# Fitting an antibody to a DUF7668 domain

How can an antibody cover exposed hydrophobic side chains while also satisfying the charged groups beside them? This is the problem posed by the DUF7668 domain-containing protein of Pseudomonas xanthosomatis, where a tryptophan, a leucine and a phenylalanine lie among acidic residues and an arginine. All structures and binding effects described here are computed, and none has been measured.

Target sequence: MTIPNKTIDEIRELIAALSTWDFSTIAQKNWQGRTVTADLERVMLEYGGTFTPPPNNFFDYAECYDLEGGAGCLIEVPLWTIEAGKSDLVITIDFDNTSKSVCINDLRVP

Starting antibody Fv: VH: QVQLVETGGGLVQPGGSLRLSCEASEITSDFGPATWVRQAPGKGLEWVSLILTFGDTYLSDSLKGRFTVSRDNSKNTMNLEMNSLRAGDTAVYYCARLVKEGNYPVWVWGQGTTVTVSS VL: AIQLTQSPSSLSASVGDRVTITCQATHDVNRHLNWYQQKPGKAPKLLIYDATNLHTGVPSRFSGSGFGTTFTFTISSLQPEDIATYFCHQRYDFKMIFGPGTKVEIK

Folding the sequences together gives this model.
């Protein structure tokens, strides 16, 4: 499915907040979804490196996996570090097509 | 620039208790994770504990049950409660905290506070 | 759990000498390996982060290299103020893991 530009901008803000340890914004925006903030922190601390906000063209690297019945999609996006640029640490984001909302589904190295 | 100050060190008898505090020079919006690291005289650096942004805690296996770590985000402080102290706990205790420097999260260290456990 | 080793454990060199210290990790840490300097009675000071990057204000005579499990720290021309113990450091499993240190002295 086609992801609205407004949703892509929200995803950029979500990834920027995560990558800069701005968990107060993630909580305020209710972006944590089913994830526990402590688990996200542990994954990022264990991965290491110096995370940075994503580049302007970050969504060119996204993979979208449609859910049944047009309910939404899972969107996989890499995080960026200053050391490596694009990393192999991937955030999975739930997009709900009814509400047009996003939240974090998972954060891992596939 | 954020600076960290540790307090609460001193001389204590074996079996005693002590509470260390770490205070940041300014409140940051991030309230990032924070850690204690200690260094015995003439020895290397030993990780003690980590506390995450919203309070989840992790301690070195050898210190579980004797030490606890907590934070008060309203005062921008982190604390280390040390119980059942032993001579082997004699060290300089450093706090460190993840803060943003520009767009990058980096660890900032305090100057340390000395704990001496002696009869 | 990850362990770091360093070699040598200590060294003596003359002012102007090139000094090289090696750090080995038991697990692949990519380039996420830092170097700290610690002078007696002082907190550790970050010199190099993520293998190769000089921290702000660090003199250019300090450098780092490496990837994966083997890392090298170099002082290109040893100065008297460089007398210190040098540690490699890694964040692994959310813990701060330190090497045992290398003590550097002037002959």
């Amino acid at each position: 499915m086609t992801i609205p530009n407004k949703t892509i901008d929200e995803i950029r803000e979500l990834i920027a907040a995560l990558s800069t340890w701005d968990f107060s914004t993630i909580a305020q925006k209710n972006w944590q979804g089913r994830t526990v903030t402590a688990d996200l922190e542990r994954v990022m601390l264990e991965y290491g490196g110096t995370f940075t906000p994503p580049p302007n063209n970050f969504f060119d690297y996204a993979e979208c996996y449609d859910l049944e019945g047009g309910a939404g999609c899972l969107i996989e996006v890499p995080l960026w570090t200053i050391e490596a640029g694009k990393s192999d640490l991937v955030i999975t984001i739930d997009f709900d097509n009814t509400s047009k909302s996003v939240c974090i589904n998972d954060l891992r190295v596939p | 620039q954020v600076q960290l100050v540790e307090t609460g060190g001193g001389l204590v008898q074996p079996g005693g208790s002590l509470r260390l505090s770490c205070e940041a020079s300014e409140i940051t919006s991030d309230f990032g994770p924070a850690t204690w690291v200690r260094q015995a005289p003439g020895k290397g650096l030993e990780w003690v504990s980590l506390i995450l942004t919203f309070g989840d805690t992790y301690l070195s296996d050898s210190l579980k049950g004797r030490f606890t770590v907590s934070r008060d985000n309203s005062k921008n402080t982190m604390n280390l409660e040390m119980n059942s102290l032993r001579a082997g706990d004699t060290a300089v205790y450093y706090c460190a905290r993840l803060v943003k420097e520009g767009n990058y999260p980096v660890w900032v260290w305090g100057q340390g506070t000395t704990v001496t456990v002696s009869s | 759990a990850i362990q770091l080793t360093q070699s040598p454990s200590s060294l003596s060199a003359s002012v102007g000498d090139r000094v090289t210290i090696t750090c080995q990790a038991t697990h692949d840490v990519n380039r996420h390996l830092n170097w700290y300097q610690q002078k007696p009675g002082k907190a550790p000071k970050l010199l190099i982060y993520d293998a190769t990057n000089l921290h702000t204000g660090v003199p250019s005579r300090f450098s780092g290299s490496g990837f994966g499990t083997t890392f090298t720290f170099t002082i290109s021309s040893l100065q008297p103020e460089d007398i210190a113990t040098y540690f490699c450091h890694q964040r692994y499993d959310f813990k701060m893991i330190f090497g045992p240190g290398t003590k550097v002295e002037i002959k």

HC and LC mark heavy- and light-chain residues, numbered sequentially along each chain; residues without a chain label belong to the target. Each step modifies the working design, the best so far, and is compared with it.

## Step 1: LC D50E

LC D50, in CDR-L2, lies against E83 despite their shared negative charge. What happens with a longer acid?

Result: The substitution is predicted to impair binding. No reliable pose emerges. Glutamate keeps the charge and may bring it closer to E83.

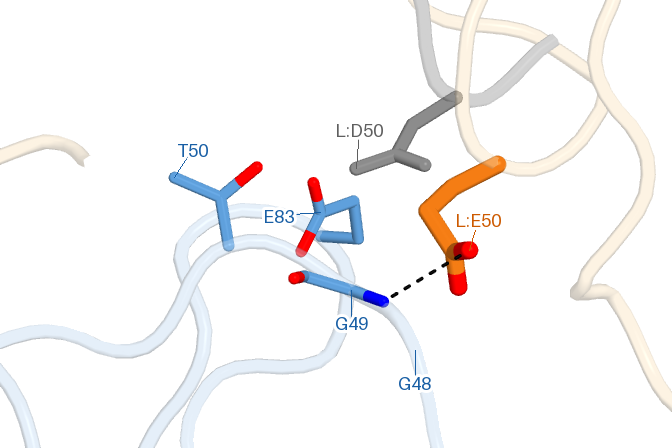
LC D50E near target G48, G49, T50 and E83, with the old side chain gray, the new one orange and target residues blue. These views use one predicted model apiece and draw its polar contacts as dashes; a bond that most other predictions lack is treated as absent in the text.

## Step 2: HC P33V

HC P33, in CDR-H1, rests on W21 and L45. How does valine compare?

Result: By the model, the variant is about as likely to bind, and proline stays. The antibody sits differently, with valine just grazing I82, so the tie does not show that valine does proline's job.

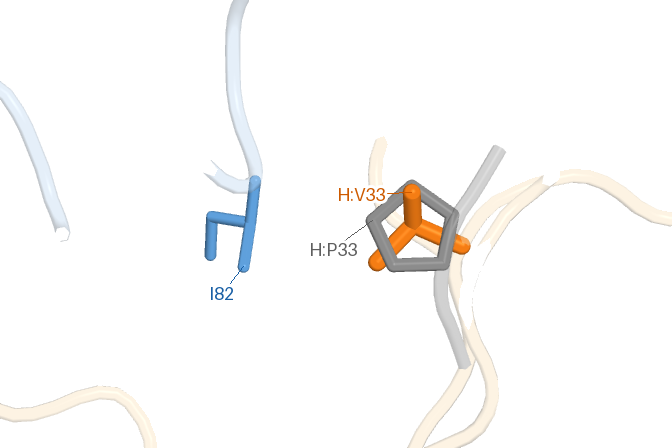
HC P33V near target I82, with the old binder overlaid on the new pose.

## Step 3: HC P33I

Isoleucine now replaces the proline facing W21 and L45. What does a larger branched side chain do?

Result: This variant is less likely to bind, by the model. Its placement is uncertain. The space may suit a compact ring, or the loop may depend on proline's rigidity.

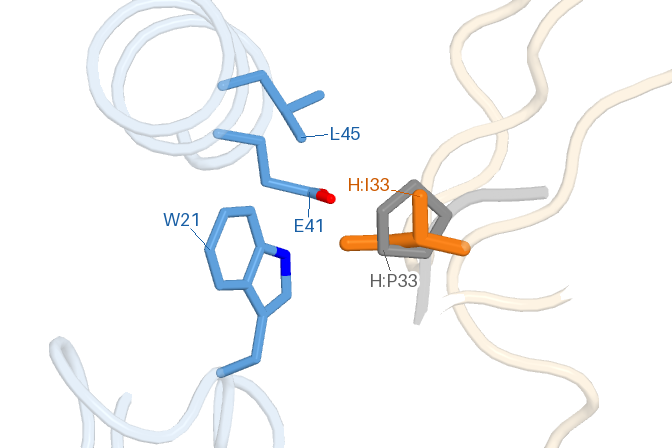
HC P33I overlaid on the earlier pose, with target W21, E41 and L45.

## Step 4: HC P33I + HC L98I

HC P33 touches W21 and L45, and HC L98 in CDR-H3 also touches W21. How do isoleucines fare at both positions?

Result: The pair is predicted to impair binding. No dependable pose is found. HC P33I is unfavorable alone, so this says little about HC L98I except that it offers no rescue.

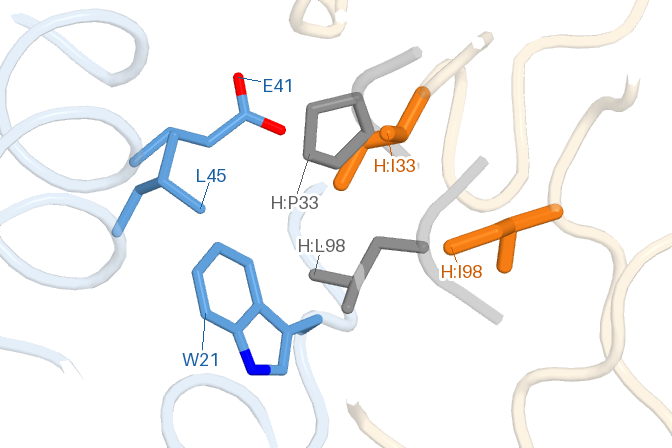
HC P33I + HC L98I with target W21, E41 and L45.

## Step 5: HC P33L

Leucine branches farther from the backbone than isoleucine. How does it serve in place of the proline against W21 and L45?

Result: By the model, binding becomes less likely. The pose is again unresolved. With both larger replacements unfavorable and valine neutral, size is a plausible constraint.

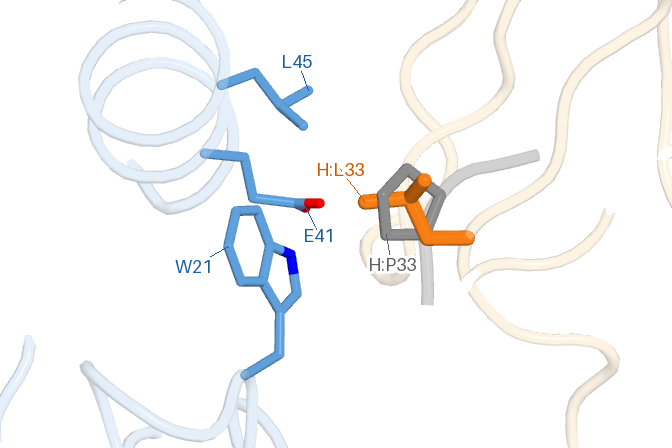
HC P33L overlaid on the earlier pose, with target W21, E41 and L45.

## Step 6: HC P105W

HC P105, in CDR-H3, lies against W21. What follows from a large aromatic here?

Result: The substitution is predicted to improve binding greatly, and it joins the working design. Tryptophan contacts T20 and W21 and hydrogen-bonds to the T20 backbone. Its broad ring and hydrogen-bond donor, both absent from proline, probably suit this partly polar patch.

Elsewhere, HC F54 gains contact with A27, LC Y49 meets G48, and LC H55 hydrogen-bonds to T50. HC D56 leaves A38, and HC Y58 loses its hydrogen bond to R42.

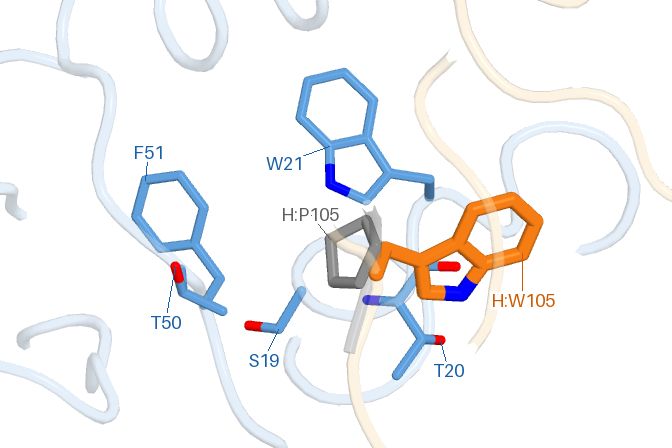
HC P105W with target S19, T20, W21, T50 and F51.

## Step 7: LC F94L

LC F94, in CDR-L3, covers A38 and R42 on a target helix. How does leucine compare?

Result: The variant is less likely to bind, by the model. Leucine keeps R42 but loses A38, while HC Y104 gains contact with T50. The flat ring probably spans this helix surface better.

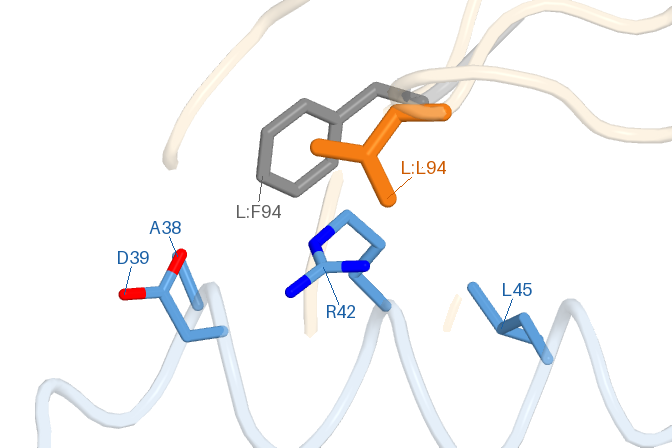
LC F94L with target A38, D39, R42 and L45.

## Step 8: HC L98W + LC H55R

HC L98 touches W21, and LC H55 in CDR-L2 hydrogen-bonds to T50. What if both grow larger?

Result: Together they are predicted to impair binding severely. The model settles on no pose. Crowding near W21 or disruption of the T50 bond could be responsible, but neither substitution is tested alone.

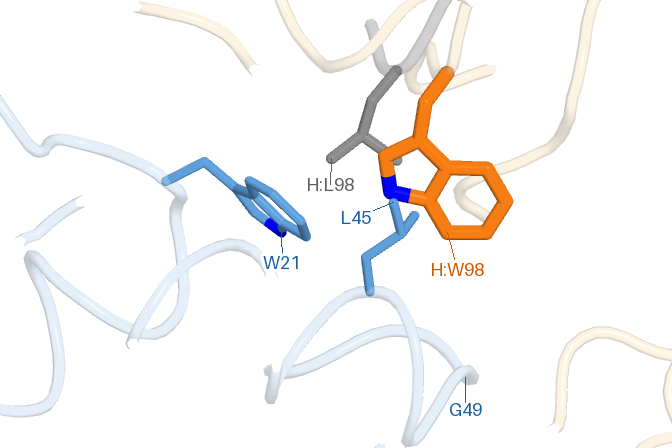
HC L98W with target W21, L45 and G49.

## Step 9: HC D30N + HC T53S

HC D30, in CDR-H1, has no lasting target contact. HC T53, in CDR-H2, touches F23 and E41, hydrogen-bonding to E41 through backbone and side chain. What does removing a charge and a methyl group do?

Result: By the model, this variant is more likely to bind, and both substitutions carry forward. Serine keeps the E41 hydrogen bonds without the packing, while asparagine brushes T20, W21 and D22. Less repulsion near D22 or an easier fit beside E41 may help; the credit cannot be divided.

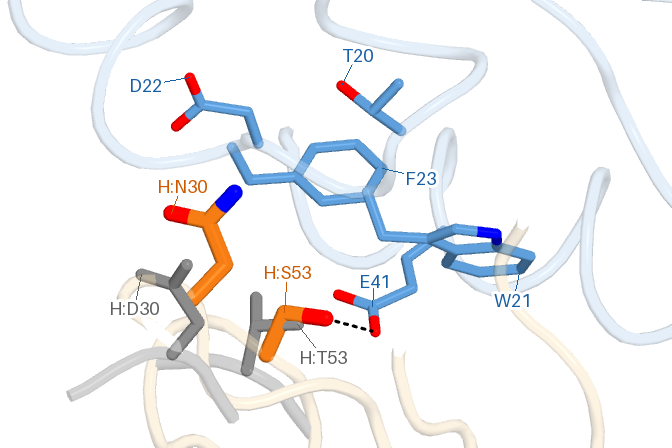
HC D30N + HC T53S with target T20, W21, D22, F23 and E41.

## Step 10: HC L52F

HC L52, in CDR-H2, sits against A38 and E41. How does a ring fare there?

Result: Phenylalanine is predicted to impair binding sharply. No trustworthy pose results. The rigid ring may be too bulky so close to the helix.

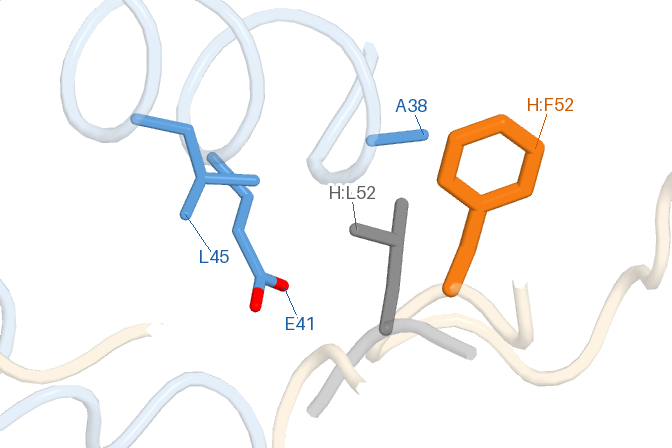
HC L52F overlaid on the earlier pose, with target A38, E41 and L45.

## Step 11: HC L52F + HC L98Y

HC L52 meets A38 and E41, while HC L98 meets W21. What happens when both become aromatic?

Result: The variant is far less likely to bind, by the model. Both rings keep the old partners; phenylalanine adds R42 and tyrosine adds L45. But the antibody shifts, gaining some contacts while breaking the HC W105 hydrogen bond to T20 and the LC R31 salt bridge to D88. Those losses may outweigh the gains. HC L52F is already costly alone, so tyrosine's effect is unclear.

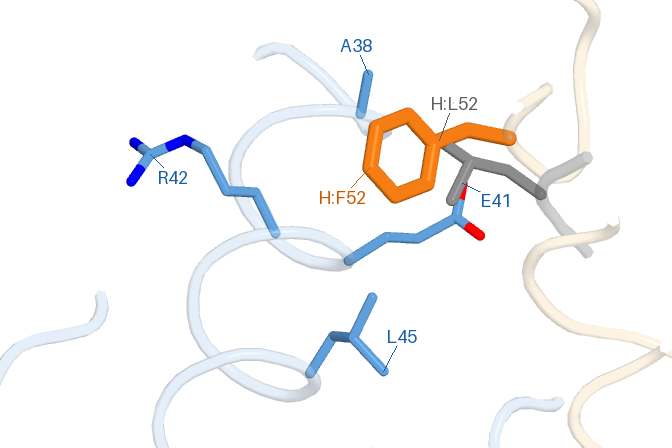
HC L52F with target A38, E41, R42 and L45.

## Step 12: HC N103G

HC N103, in CDR-H3, only brushes P53. What does removing its side chain do?

Result: Binding becomes much less likely, by the model. The pose is uncertain, and so light a contact does not explain the loss. Glycine may loosen the loop that carries HC Y104 and HC W105.

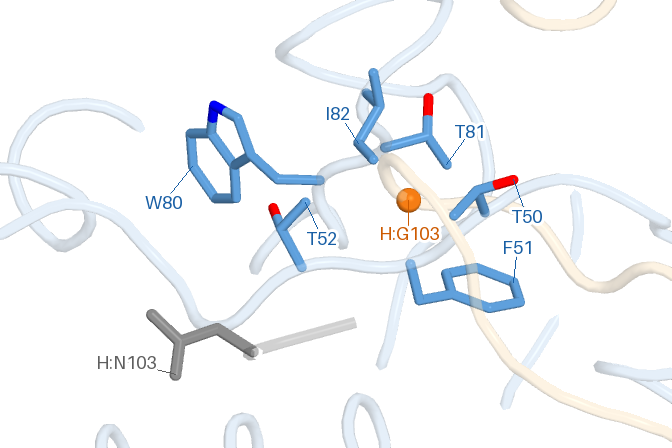
HC N103G overlaid on the earlier pose, with target T50, F51, T52, W80, T81 and I82.

## Step 13: HC K100F + LC H32K

HC K100, in CDR-H3, has no persistent target contact, and LC H32 in CDR-L1 grazes E46. How does the pair respond to a ring and a positive charge, respectively?

Result: The combination is predicted to impair binding greatly. No clear pose forms, although lysine might seem a natural partner for E46. The contacts do not explain the loss or show which substitution causes it.

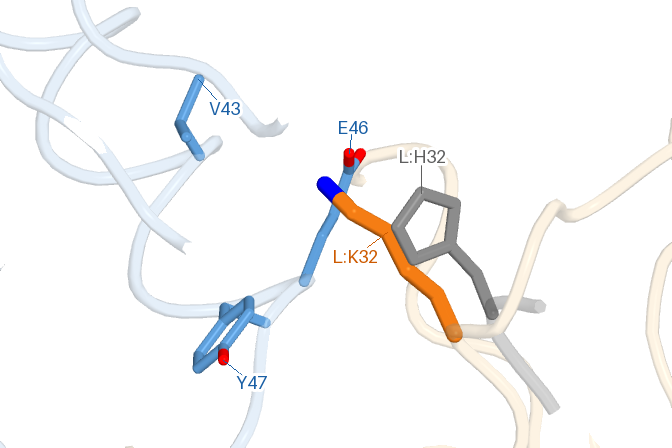
LC H32K overlaid on the earlier pose, with target V43, E46 and Y47.

## Step 14: HC F54L

HC F54, in CDR-H2, lies on S24 and A27. What does a smaller hydrophobic side chain do?

Result: Leucine is predicted to improve binding and enters the working design. It keeps S24 and trades A27 for F23, suggesting that it nestles against the target's aromatic ring more easily.

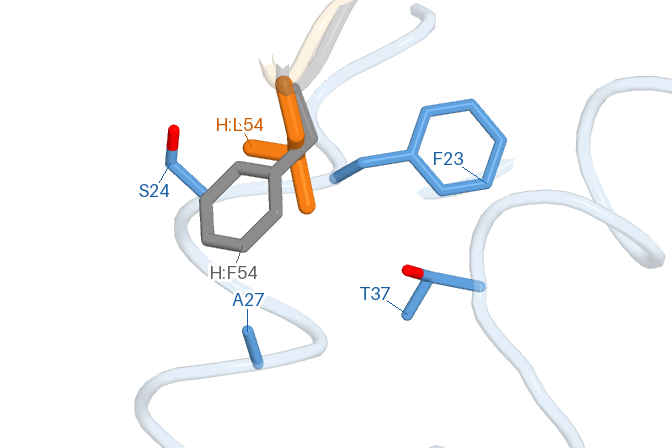
HC F54L with target F23, S24, A27 and T37.

## Step 15: HC L50K + LC R31K

HC L50, in CDR-H2, contacts L45, and LC R31 in CDR-L1 forms a salt bridge with D88. How do lysines compare?

Result: By the model, the variant is far less likely to bind. The salt bridge survives, but HC K50 hardly reaches L45, and LC H55 loses its hydrogen bond to T50. A charge beside hydrophobic L45 is a plausible cause, though neither substitution is isolated.

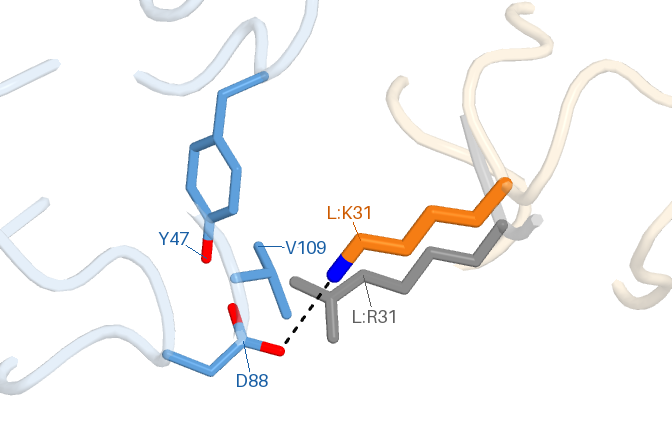
LC R31K with target Y47, D88 and V109.

## Step 16: HC L52F

HC L52 still contacts A38 and E41, now with leucine at HC position 54. How does phenylalanine fare in this setting?

Result: A large impairment of binding is predicted. The ring adds R42 and L45, but the pose shifts. Despite new contacts elsewhere, HC W105 loses its T20 hydrogen bond, HC Y104 leaves I82 and HC L54 leaves S24. As in step 11, extra bulk seems to displace better interactions.

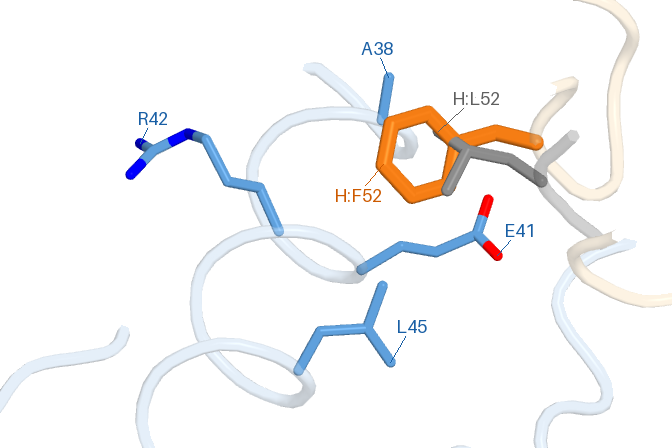
HC L52F with target A38, E41, R42 and L45.

## Step 17: HC N30F

HC N30 lightly touches D22. What does an aromatic side chain do here?

Result: Predicted binding is essentially unchanged, so asparagine stays. Phenylalanine finds no steady partner, suggesting that this position lies at the interface's edge.

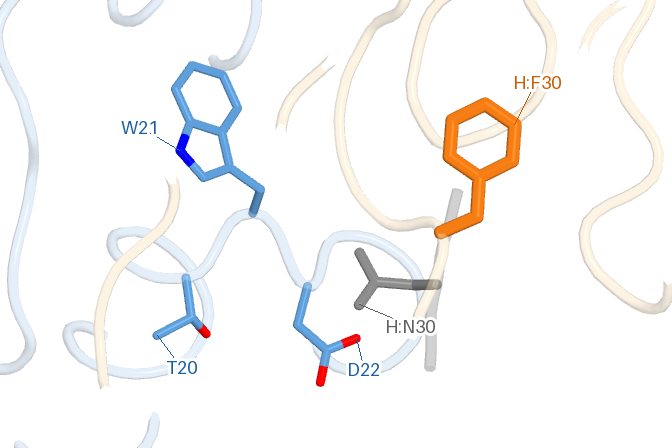
HC N30F with target T20, W21 and D22.

## What this target wants

The best design comes from step 14 and carries HC D30N + HC T53S + HC F54L + HC P105W. By the model, it is far more likely to bind than the starting antibody, and its interface is confidently predicted.

Final design: VH: QVQLVETGGGLVQPGGSLRLSCEASEITSNFGPATWVRQAPGKGLEWVSLILSLGDTYLSDSLKGRFTVSRDNSKNTMNLEMNSLRAGDTAVYYCARLVKEGNYWVWVWGQGTTVTVSS VL: AIQLTQSPSSLSASVGDRVTITCQATHDVNRHLNWYQQKPGKAPKLLIYDATNLHTGVPSRFSGSGFGTTFTFTISSLQPEDIATYFCHQRYDFKMIFGPGTKVEIK

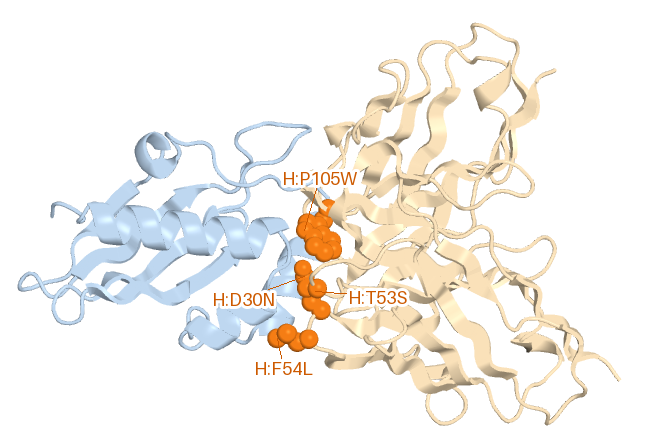
The final complex, with the target pale blue, the binder pale orange and side chains that differ from the start as orange spheres.

The predictions favor a fitted hydrophobic cover over W21 and L45, supplied by HC P33, L50, L98, W105 and W107. Tryptophan at HC 105 brings the largest gain and also bonds to the T20 backbone. CDR-H2 favors modest side chains: leucine at HC 52 against A38 and E41, a small hydroxyl at HC 53 for E41, and leucine at HC 54 against F23. LC 94 favors an aromatic ring across A38 and R42.

Around this core, HC Y104 covers T50 and I82. Polar contacts join LC R31 to D88, LC H55 to T50, LC Y49 and LC T56 to E83, and the LC D93 backbone to E46.

The predictions disfavor larger aliphatic residues at HC 33, phenylalanine at HC 52, glycine at HC 103 and a longer acid at LC 50. Added bulk is favored only where the rest of the interface can accommodate it.